The target was the peptidase M12A domain of mouse bone morphogenetic protein 1, and the binder was a 117-residue nanobody directed at a patch of its loops and helices.

Target sequence: AATSRPERVWPDGVIPFVIGGNFTGSQRAVFRQAMRHWEKHTCVTFLERTDEDSYIVFTYRPCGCCSYVGRRGGGPQAISIGKNCDKFGIVVHELGHVIGFWHEHTRPDRDRHVSIVRENIQPGQEYNFLKMEVQEVESLGETYDFDSIMHYARNTFSRGIFLDTIVPKYEVNGVKPSIGQRTRLSKGDIAQARKLYKCP

Starting nanobody: EVQLVESGGGLVQPGGSLTLSCAASGFTIKDLLLAWYRQAPGKKRELVAYIYTSGKTDYMKSVKGRFTISRDNAKNSVYLQMNSLRAEDTAVYYCAAIDRPINQPYWGQGTLVTVSS

Modelled complex:
């Protein structure tokens, strides 16, 4: 779900970056592969920072991954990578936040497409399932994308691995859609990013 | 120093009213999702109410119609008006501020509310 705020869109699609310390060479290679994946499919460009005021910093954290959605402005912003979230598809997901995307299941229209199973959500984690307000999201004419790299998995923040927190409401071509893939950008992800950045 | 400080807790009779306040310092709440949670003795922390940056609110079923969350961005504060209090409302109440773009919660230290005759 794309940000509706133009100030959160990176000017000219250029995102300056720094890779912080405390990463292995293998991890650094994954970060560069994830950045190239976005560059291959969109007009977004990642550049080694020199003197730009606003830039992202790949920052090690021992637990969890988090990233500011879109451009914060006025200084560095972390893209936080932990031990268990340094895989290619998860880094692509975090870069999706940096580029300006909210989680797909927080779309204002999500209730037409998925059910939230609130009783299965870990206590204290309910805020992760609240919809974004209409004025914060711009869908850019794109339909709800179950295959989005920004979509939660069926059991994200669940009390147990076999308890769903998100359930698709209908079948597509006779099959309930899978959610939570972290392999690559979906067609919908690519289309939204190209529209958000007005790619030629 | 970033802080959320709750106040206004205390002992109150069933059917009574109480107003909780939460003041933020070291950051501005204007662009944050604000919430109240509570934790009863021996129980897990549970969501009570949320208020969006727009002022739109949501409540857990058991408090809907009795509790009102509000925000005052100029005073950098969030409030919980609690009416028609019941014994099961006894808990430590925590305010939280969630920075939606980074998805990071800030938590207060809590204020105790005891509802008993």
């Amino acid at each position: 779900a794309a940000t509706s705020r133009p100030e959160r869109v990176w000017p000219d699609g250029v995102i300056p970056f720094v890779i912080g310390g405390n990463f292995t060479g293998s991890q650094r290679a994954v970060f560069r592969q994830a950045m190239r994946h976005w560059e291959k499919h969109t007009c977004v460009t990642f550049l080694e920072r020199t003197d730009e005021d606003s830039y992202i910093v790949f920052t090690y954290r021992p637990c969890g991954c988090c990233s500011y959605v879109g451009r914060r402005g006025g200084g560095p912003q972390a893209i936080s990578i932990g031990k268990n979230c340094d895989k290619f598809g998860i880094v692509v997901h975090e870069l999706g936040h940096v580029i300006g995307f909210w989680h797909e299941h927080t779309r204002p229209d999500r209730d037409r497409h998925v059910s939230i199973v609130r009783e299965n959500i870990q206590p204290g984690q309910e805020y992760n399932f609240l919809k974004m307000e209409v004025q914060e999201v711009e869908s850019l004419g794109e339909t709800y994308d179950f295959d989005s790299i920004m979509h939660y998995a069926r059991n994200t923040f669940s009390r147990g691995i076999f308890l769903d927190t998100i359930v698709p409401k209908y079948e597509v071509n006779g099959v309930k859609p899978s959610i939570g893939q972290r392999t690559r950008l979906s067609k919908g992800d690519i289309a939204q990013a190209r529209k958000l950045y007005k790619c030629p | 120093e970033v802080q959320l400080v709750e106040s206004g807790g205390g002992l109150v009779q069933p059917g009574g009213s109480l107003t909780l306040s939460c003041a933020a310092s070291g950051f501005t709440i204007k662009d944050l999702l604000l919430a109240w949670y509570r934790q009863a003795p021996g129980k897990k922390r549970e969501l009570v109410a949320y208020i969006y940056t727009s002022g739109k609110t949501d409540y857990m079923k058991s408090v809907k119609g009795r509790f009102t969350i509000s925000r005052d961005n100029a005073k950098n504060s969030v409030y919980l008006q609690m009416n028609s209090l019941r014994a099961e409302d006894t808990a430590v109440y925590y305010c939280a501020a969630i920075d939606r773009p980074i998805n990071q919660p800030y938590w207060g230290q809590g204020t105790l509310v005891t509802v008993s005759s």

The site included the target's C66 to V69 loop, nearby R8 and W102, and the stretch from P123 to E133. The nanobody's CDR3 spanned these regions, while CDR2 and framework residues lay along the last. Numbering is sequential along each chain and follows no antibody scheme. All structures and outcomes here were computed, with nothing measured at the bench.

The first mutant was P101A, in CDR3, where the proline touched target R8, Y68 and W102 and shared a backbone hydrogen bond with V69. Swapped into the starting design, it boosted predicted binding and became the current lead. Alanine kept Y68 and the V69 bond but let go of R8 and W102, suggesting that a small side chain was enough here.

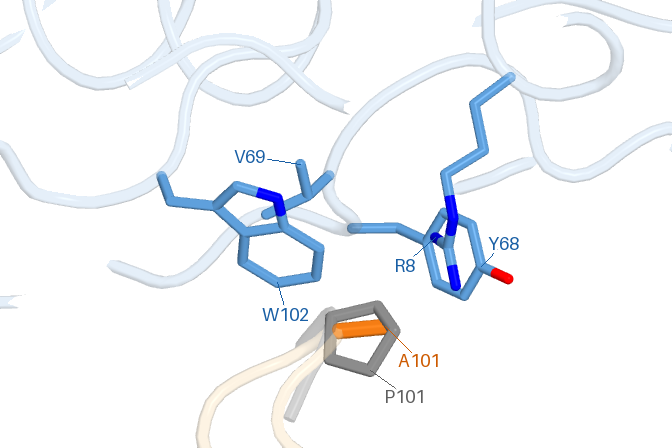
P101A beside target R8, Y68, V69 and W102, with the old side chain gray, the new one orange and target residues blue. Only one of the repeated predictions is pictured each time, with dashes for its possible hydrogen bonds; the description keeps to bonds found in a majority of the models.

A101F replaced that alanine, which rested against target Y68, with an aromatic ring. Predicted binding was weaker, so alanine stayed. Phenylalanine kept the backbone bond and added contacts with target R5, R8, V69 and W102, which may have reflected crowding more than a good fit.

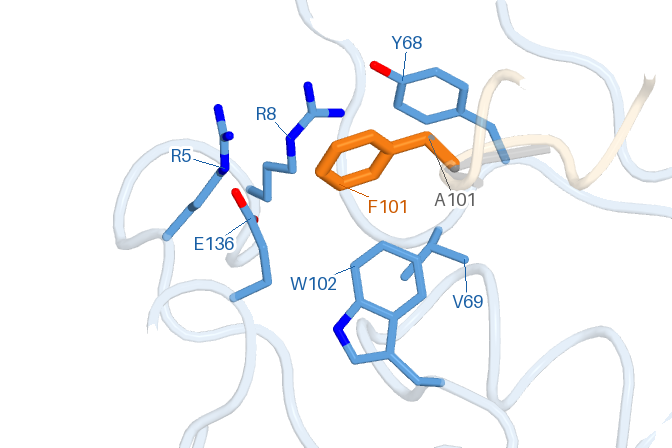
A101F among target R5, R8, Y68, V69, W102 and E136.

T57S removed a methyl group from a CDR2 residue with no consistent target contact. Judged against the current lead, it conferred improved binding in the model and was carried forward. Serine also stayed off the target, and binder T53 lost its hydrogen bond to target E133, so the contacts did not explain the gain.

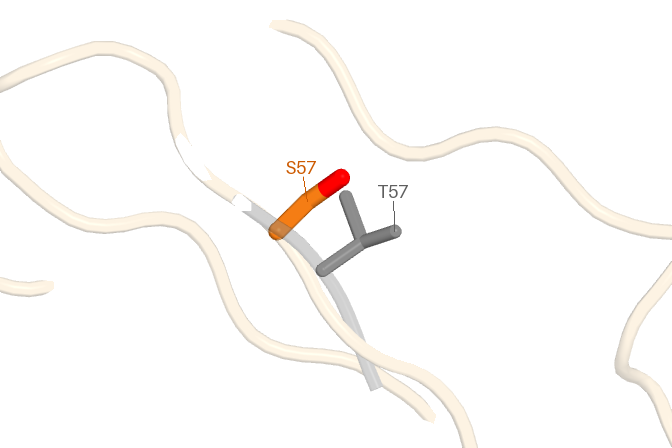
T57S, with no target residue near enough to draw.

A101P put proline back in place of the alanine beside target Y68 and V69. Computed binding was flat against the current lead, and alanine was retained. Proline regained target R8 and W102, but alanine's earlier advantage did not show in this background.

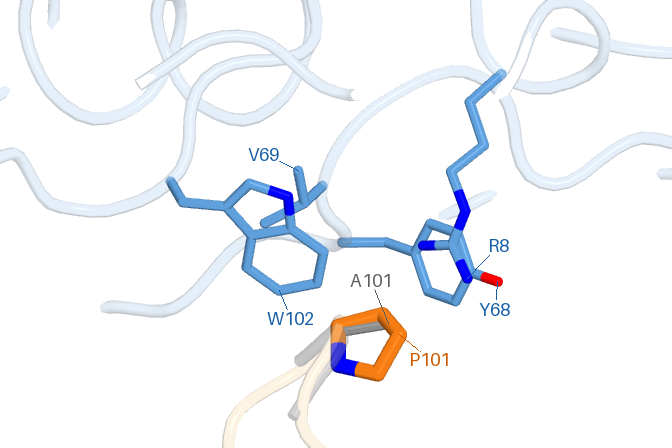
A101P with target R8, Y68, V69 and W102.

K56R changed a CDR2 lysine that only grazed target E133. Checked in silico, it looked like a wash and was not kept. Arginine formed a salt bridge with E133, while binder I102 lost touch with target C66. The new charge pair may have done little more than repay the cost of shedding water.

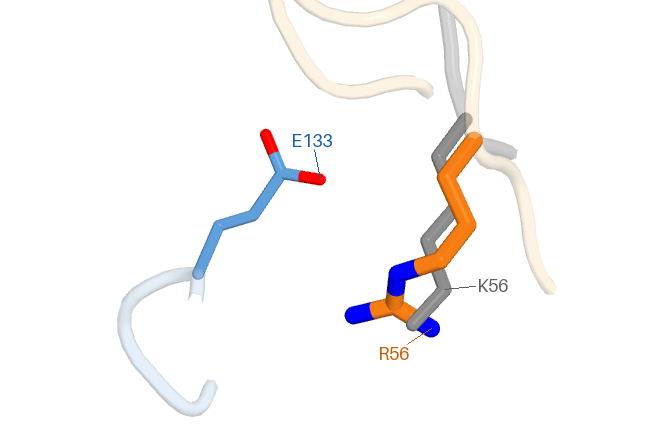
K56R next to target E133.

L32K put a charge on a CDR1 position that had no regular contact with the target. According to the prediction, the binder held on no better or worse, and leucine stayed. Lysine found no partner either, although binder T53 and S54 gained hydrogen bonds to target E133.

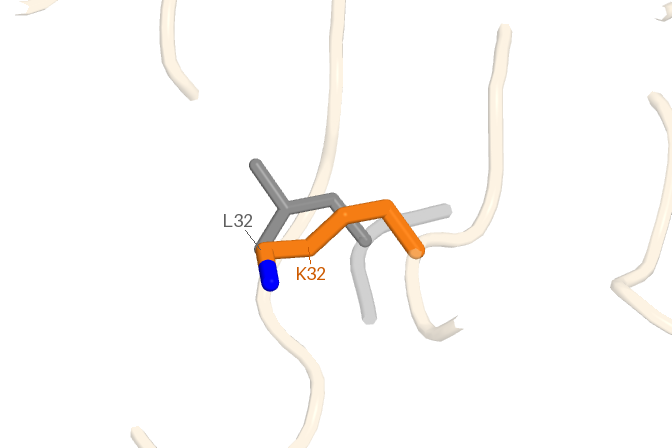
L32K, with no target residue within drawing range.

A101D introduced an acid where alanine met target Y68. Swapped into the current lead, it severely impaired predicted binding and was dropped. Aspartate kept Y68 and the V69 bond and made a salt bridge with target R8, while binder I102 lost target C66. Confining a carboxylate beside the target's backbone and aromatic rings probably cost more than the bridge returned.

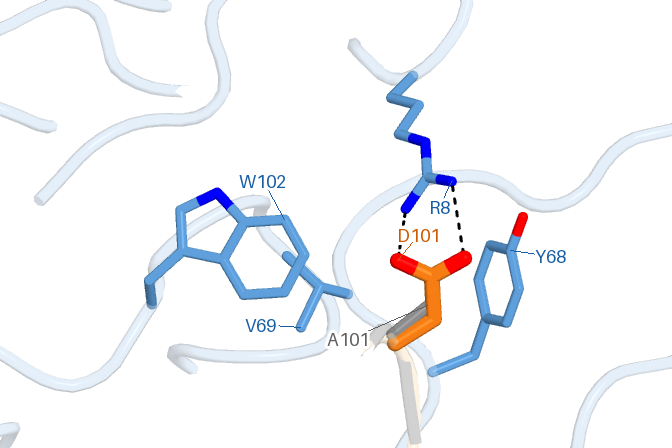
A101D with target R8, Y68, V69 and W102.

A101V placed a branched, uncharged side chain at the same spot against target Y68. Modelled binding was weaker, leaving the lead unchanged. Valine added contacts with target R8 and V69; elsewhere, binder T53 regained its bond to target E133 and binder I102 lost target C66. Even modest extra bulk seemed unwelcome.

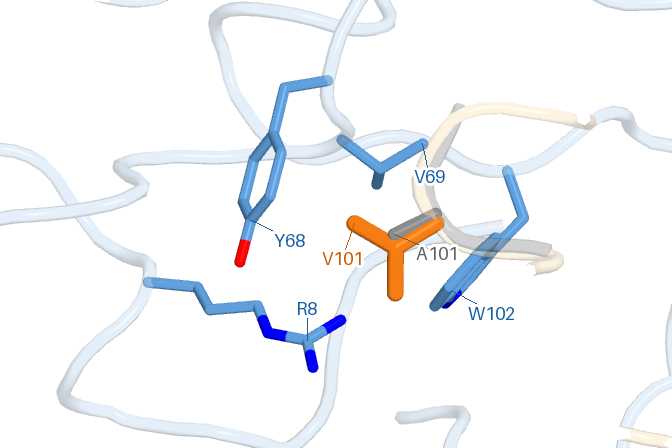
A101V beside target R8, Y68, V69 and W102.

N103D altered the CDR3 asparagine that hydrogen-bonded to target N128. Compared with the current lead, it conferred diminished predicted binding and was set aside. Aspartate bonded to target H103 instead, and neighboring contacts shifted, with binder Q104 reaching target R61 and C66. Losing the amide's hydrogen-bond donor may have reseated the loop less favorably.

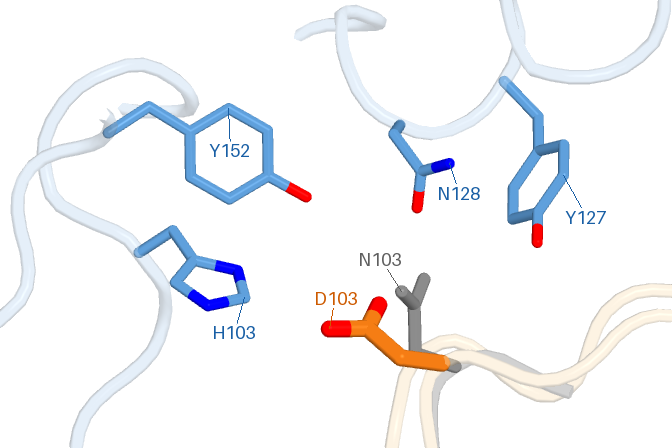
N103D among target H103, Y127, N128 and Y152.

T53N changed a CDR2 threonine in faint contact with target E133. Computed binding was level with the current lead, so threonine remained. Asparagine only brushed target R5, E133 and E136, as might be expected for a polar swap at the rim of an interface.

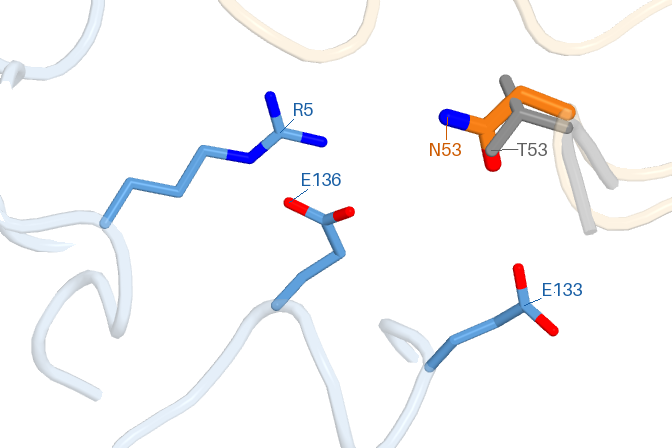
T53N near target R5, E133 and E136.

P105A replaced the CDR3 proline lying against target Y127. In silico it looked like a slight upgrade, and it joined the current lead. Alanine still touched Y127, while binder I102 lost target C66. A freer backbone might have helped the loop settle, but the contacts gave no clear reason.

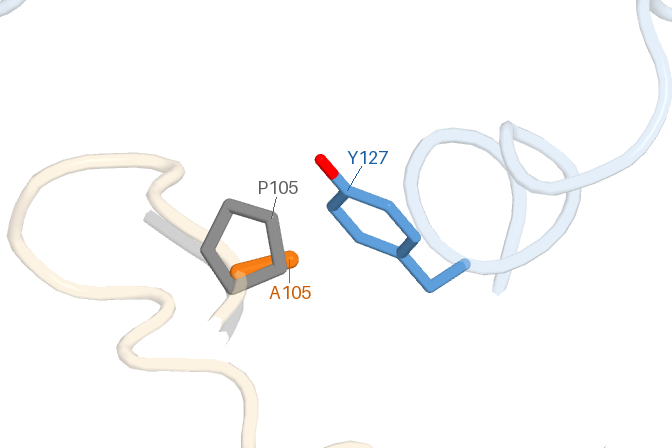
P105A against target Y127.

I102K swapped a CDR3 isoleucine that leaned on target Y68. The prediction made the binder no better or worse at holding the target, and isoleucine was kept. Lysine also lay against Y68, presumably through its hydrocarbon stem. Binder K44 and A101 picked up target R159 and W102, respectively, while binder N103 lost its bond to target N128.

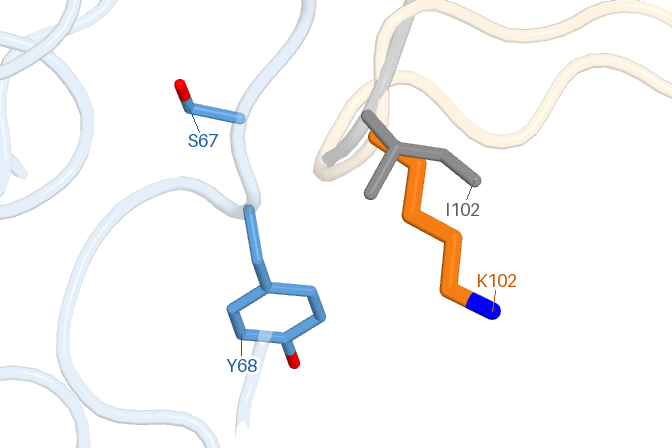
I102K with target S67 and Y68.

I98L moved the branch point of a CDR3 side chain touching target Y127. Introduced into the current lead, it greatly impaired modelled binding and was discarded. Leucine still met Y127, but binder L47 lost target E126 and binder L33 gained target L130. The different shape may have shifted how the nanobody sat, though these changes hardly explained so large a loss.

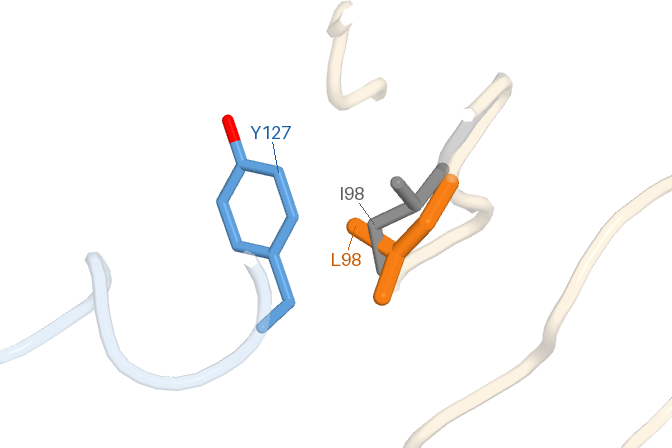
I98L against target Y127.

A101P came up again, now alongside P105A, replacing the alanine on target Y68. Predicted binding was weaker, so alanine stayed. Proline again reached target R8 and W102. Among other shifts, binder R100 gained target W102 but lost its packing against L130 and its bond to the K131 backbone, hinting that proline's cost depended on the rest of the loop.

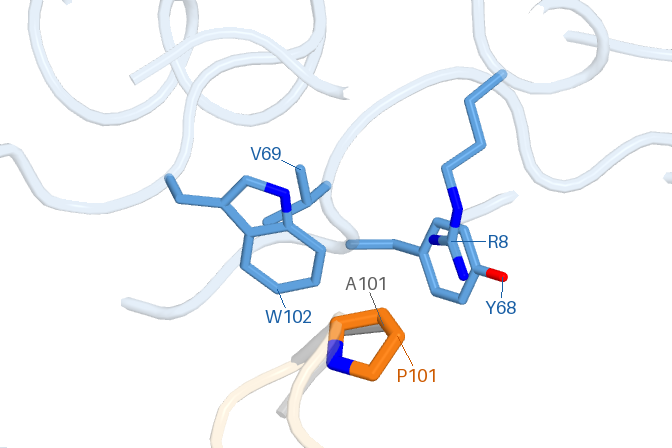
A101P near target R8, Y68, V69 and W102.

R100D reversed the charge of that CDR3 arginine, which hydrogen-bonded to the backbone of target L130 and K131 and lay against L130 and M132. Judged against the current lead, it conferred sharply diminished binding in the model and was rejected. Aspartate made only glancing contact with target W102 and M132, probably because it was too short and could not donate hydrogen bonds to backbone carbonyls.

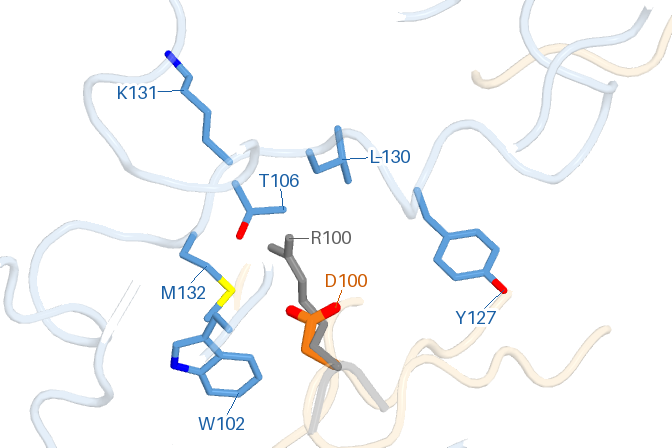
R100D among target W102, T106, Y127, L130, K131 and M132.

A101V was also repeated in the newer background, at the alanine beside target Y68. Computed binding was down against the current lead, and valine was not kept. This time it showed the same Y68 contact and V69 bond as alanine, so the contacts alone did not account for the drop.

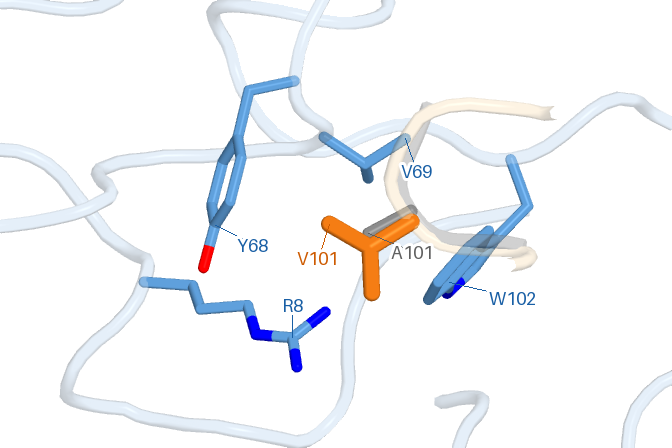
A101V with target R8, Y68, V69 and W102.

A101E put a longer acid in place of the alanine touching target Y68. Checked in silico, it looked like a major downgrade and was dropped. Glutamate kept the V69 bond, formed salt bridges with target R5 and R8 and touched W102, but lost Y68. As with aspartate, charge pairing apparently could not make up for a poor fit.

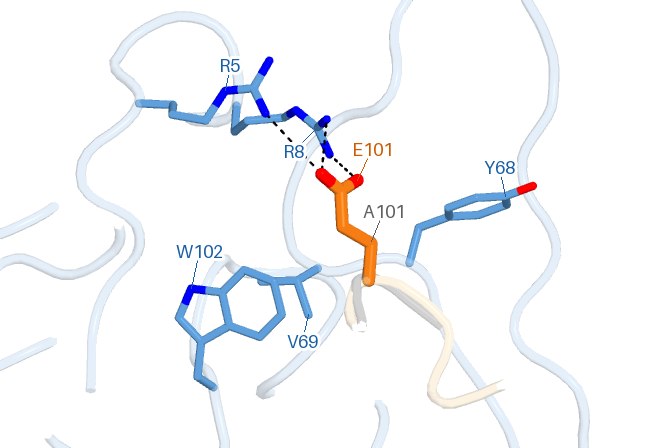
A101E among target R5, R8, Y68, V69 and W102.

The best design overall was T57S+P101A+P105A, which had a confidently modelled interface and was predicted to bind far better than the starting nanobody.

Final sequence: EVQLVESGGGLVQPGGSLTLSCAASGFTIKDLLLAWYRQAPGKKRELVAYIYTSGKSDYMKSVKGRFTISRDNAKNSVYLQMNSLRAEDTAVYYCAAIDRAINQAYWGQGTLVTVSS

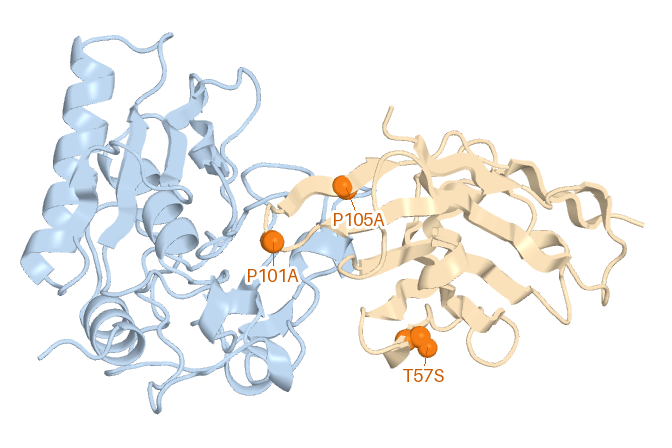
The whole final complex, with the target pale blue, the binder pale orange and the side chains of T57S+P101A+P105A as orange spheres.

For this target, the predictions favored a CDR3 that gripped the target's backbone and fitted closely against its tyrosines. On the binder, that meant arginine at 100 for the backbone of target L130 and K131, isoleucine at 98 against target Y127, asparagine at 103 for target N128, and alanine at 101 against target Y68 with a backbone bond to V69. Alanine was slightly preferred at 105, and serine at 57 helped for no visible reason. Binder Y37, K44, L47, Y50, Y52, S54 and W107 lined the target's P123 to E133 stretch but were never varied, while the substitutions tried at binder positions 32, 53, 56 and 102 were neutral.

The predictions argued against acids at binder positions 100, 101 and 103, leucine at 98, and larger side chains at 101, where even proline at best matched alanine. Extra contacts and salt bridges with target R5 and R8 never improved predicted binding.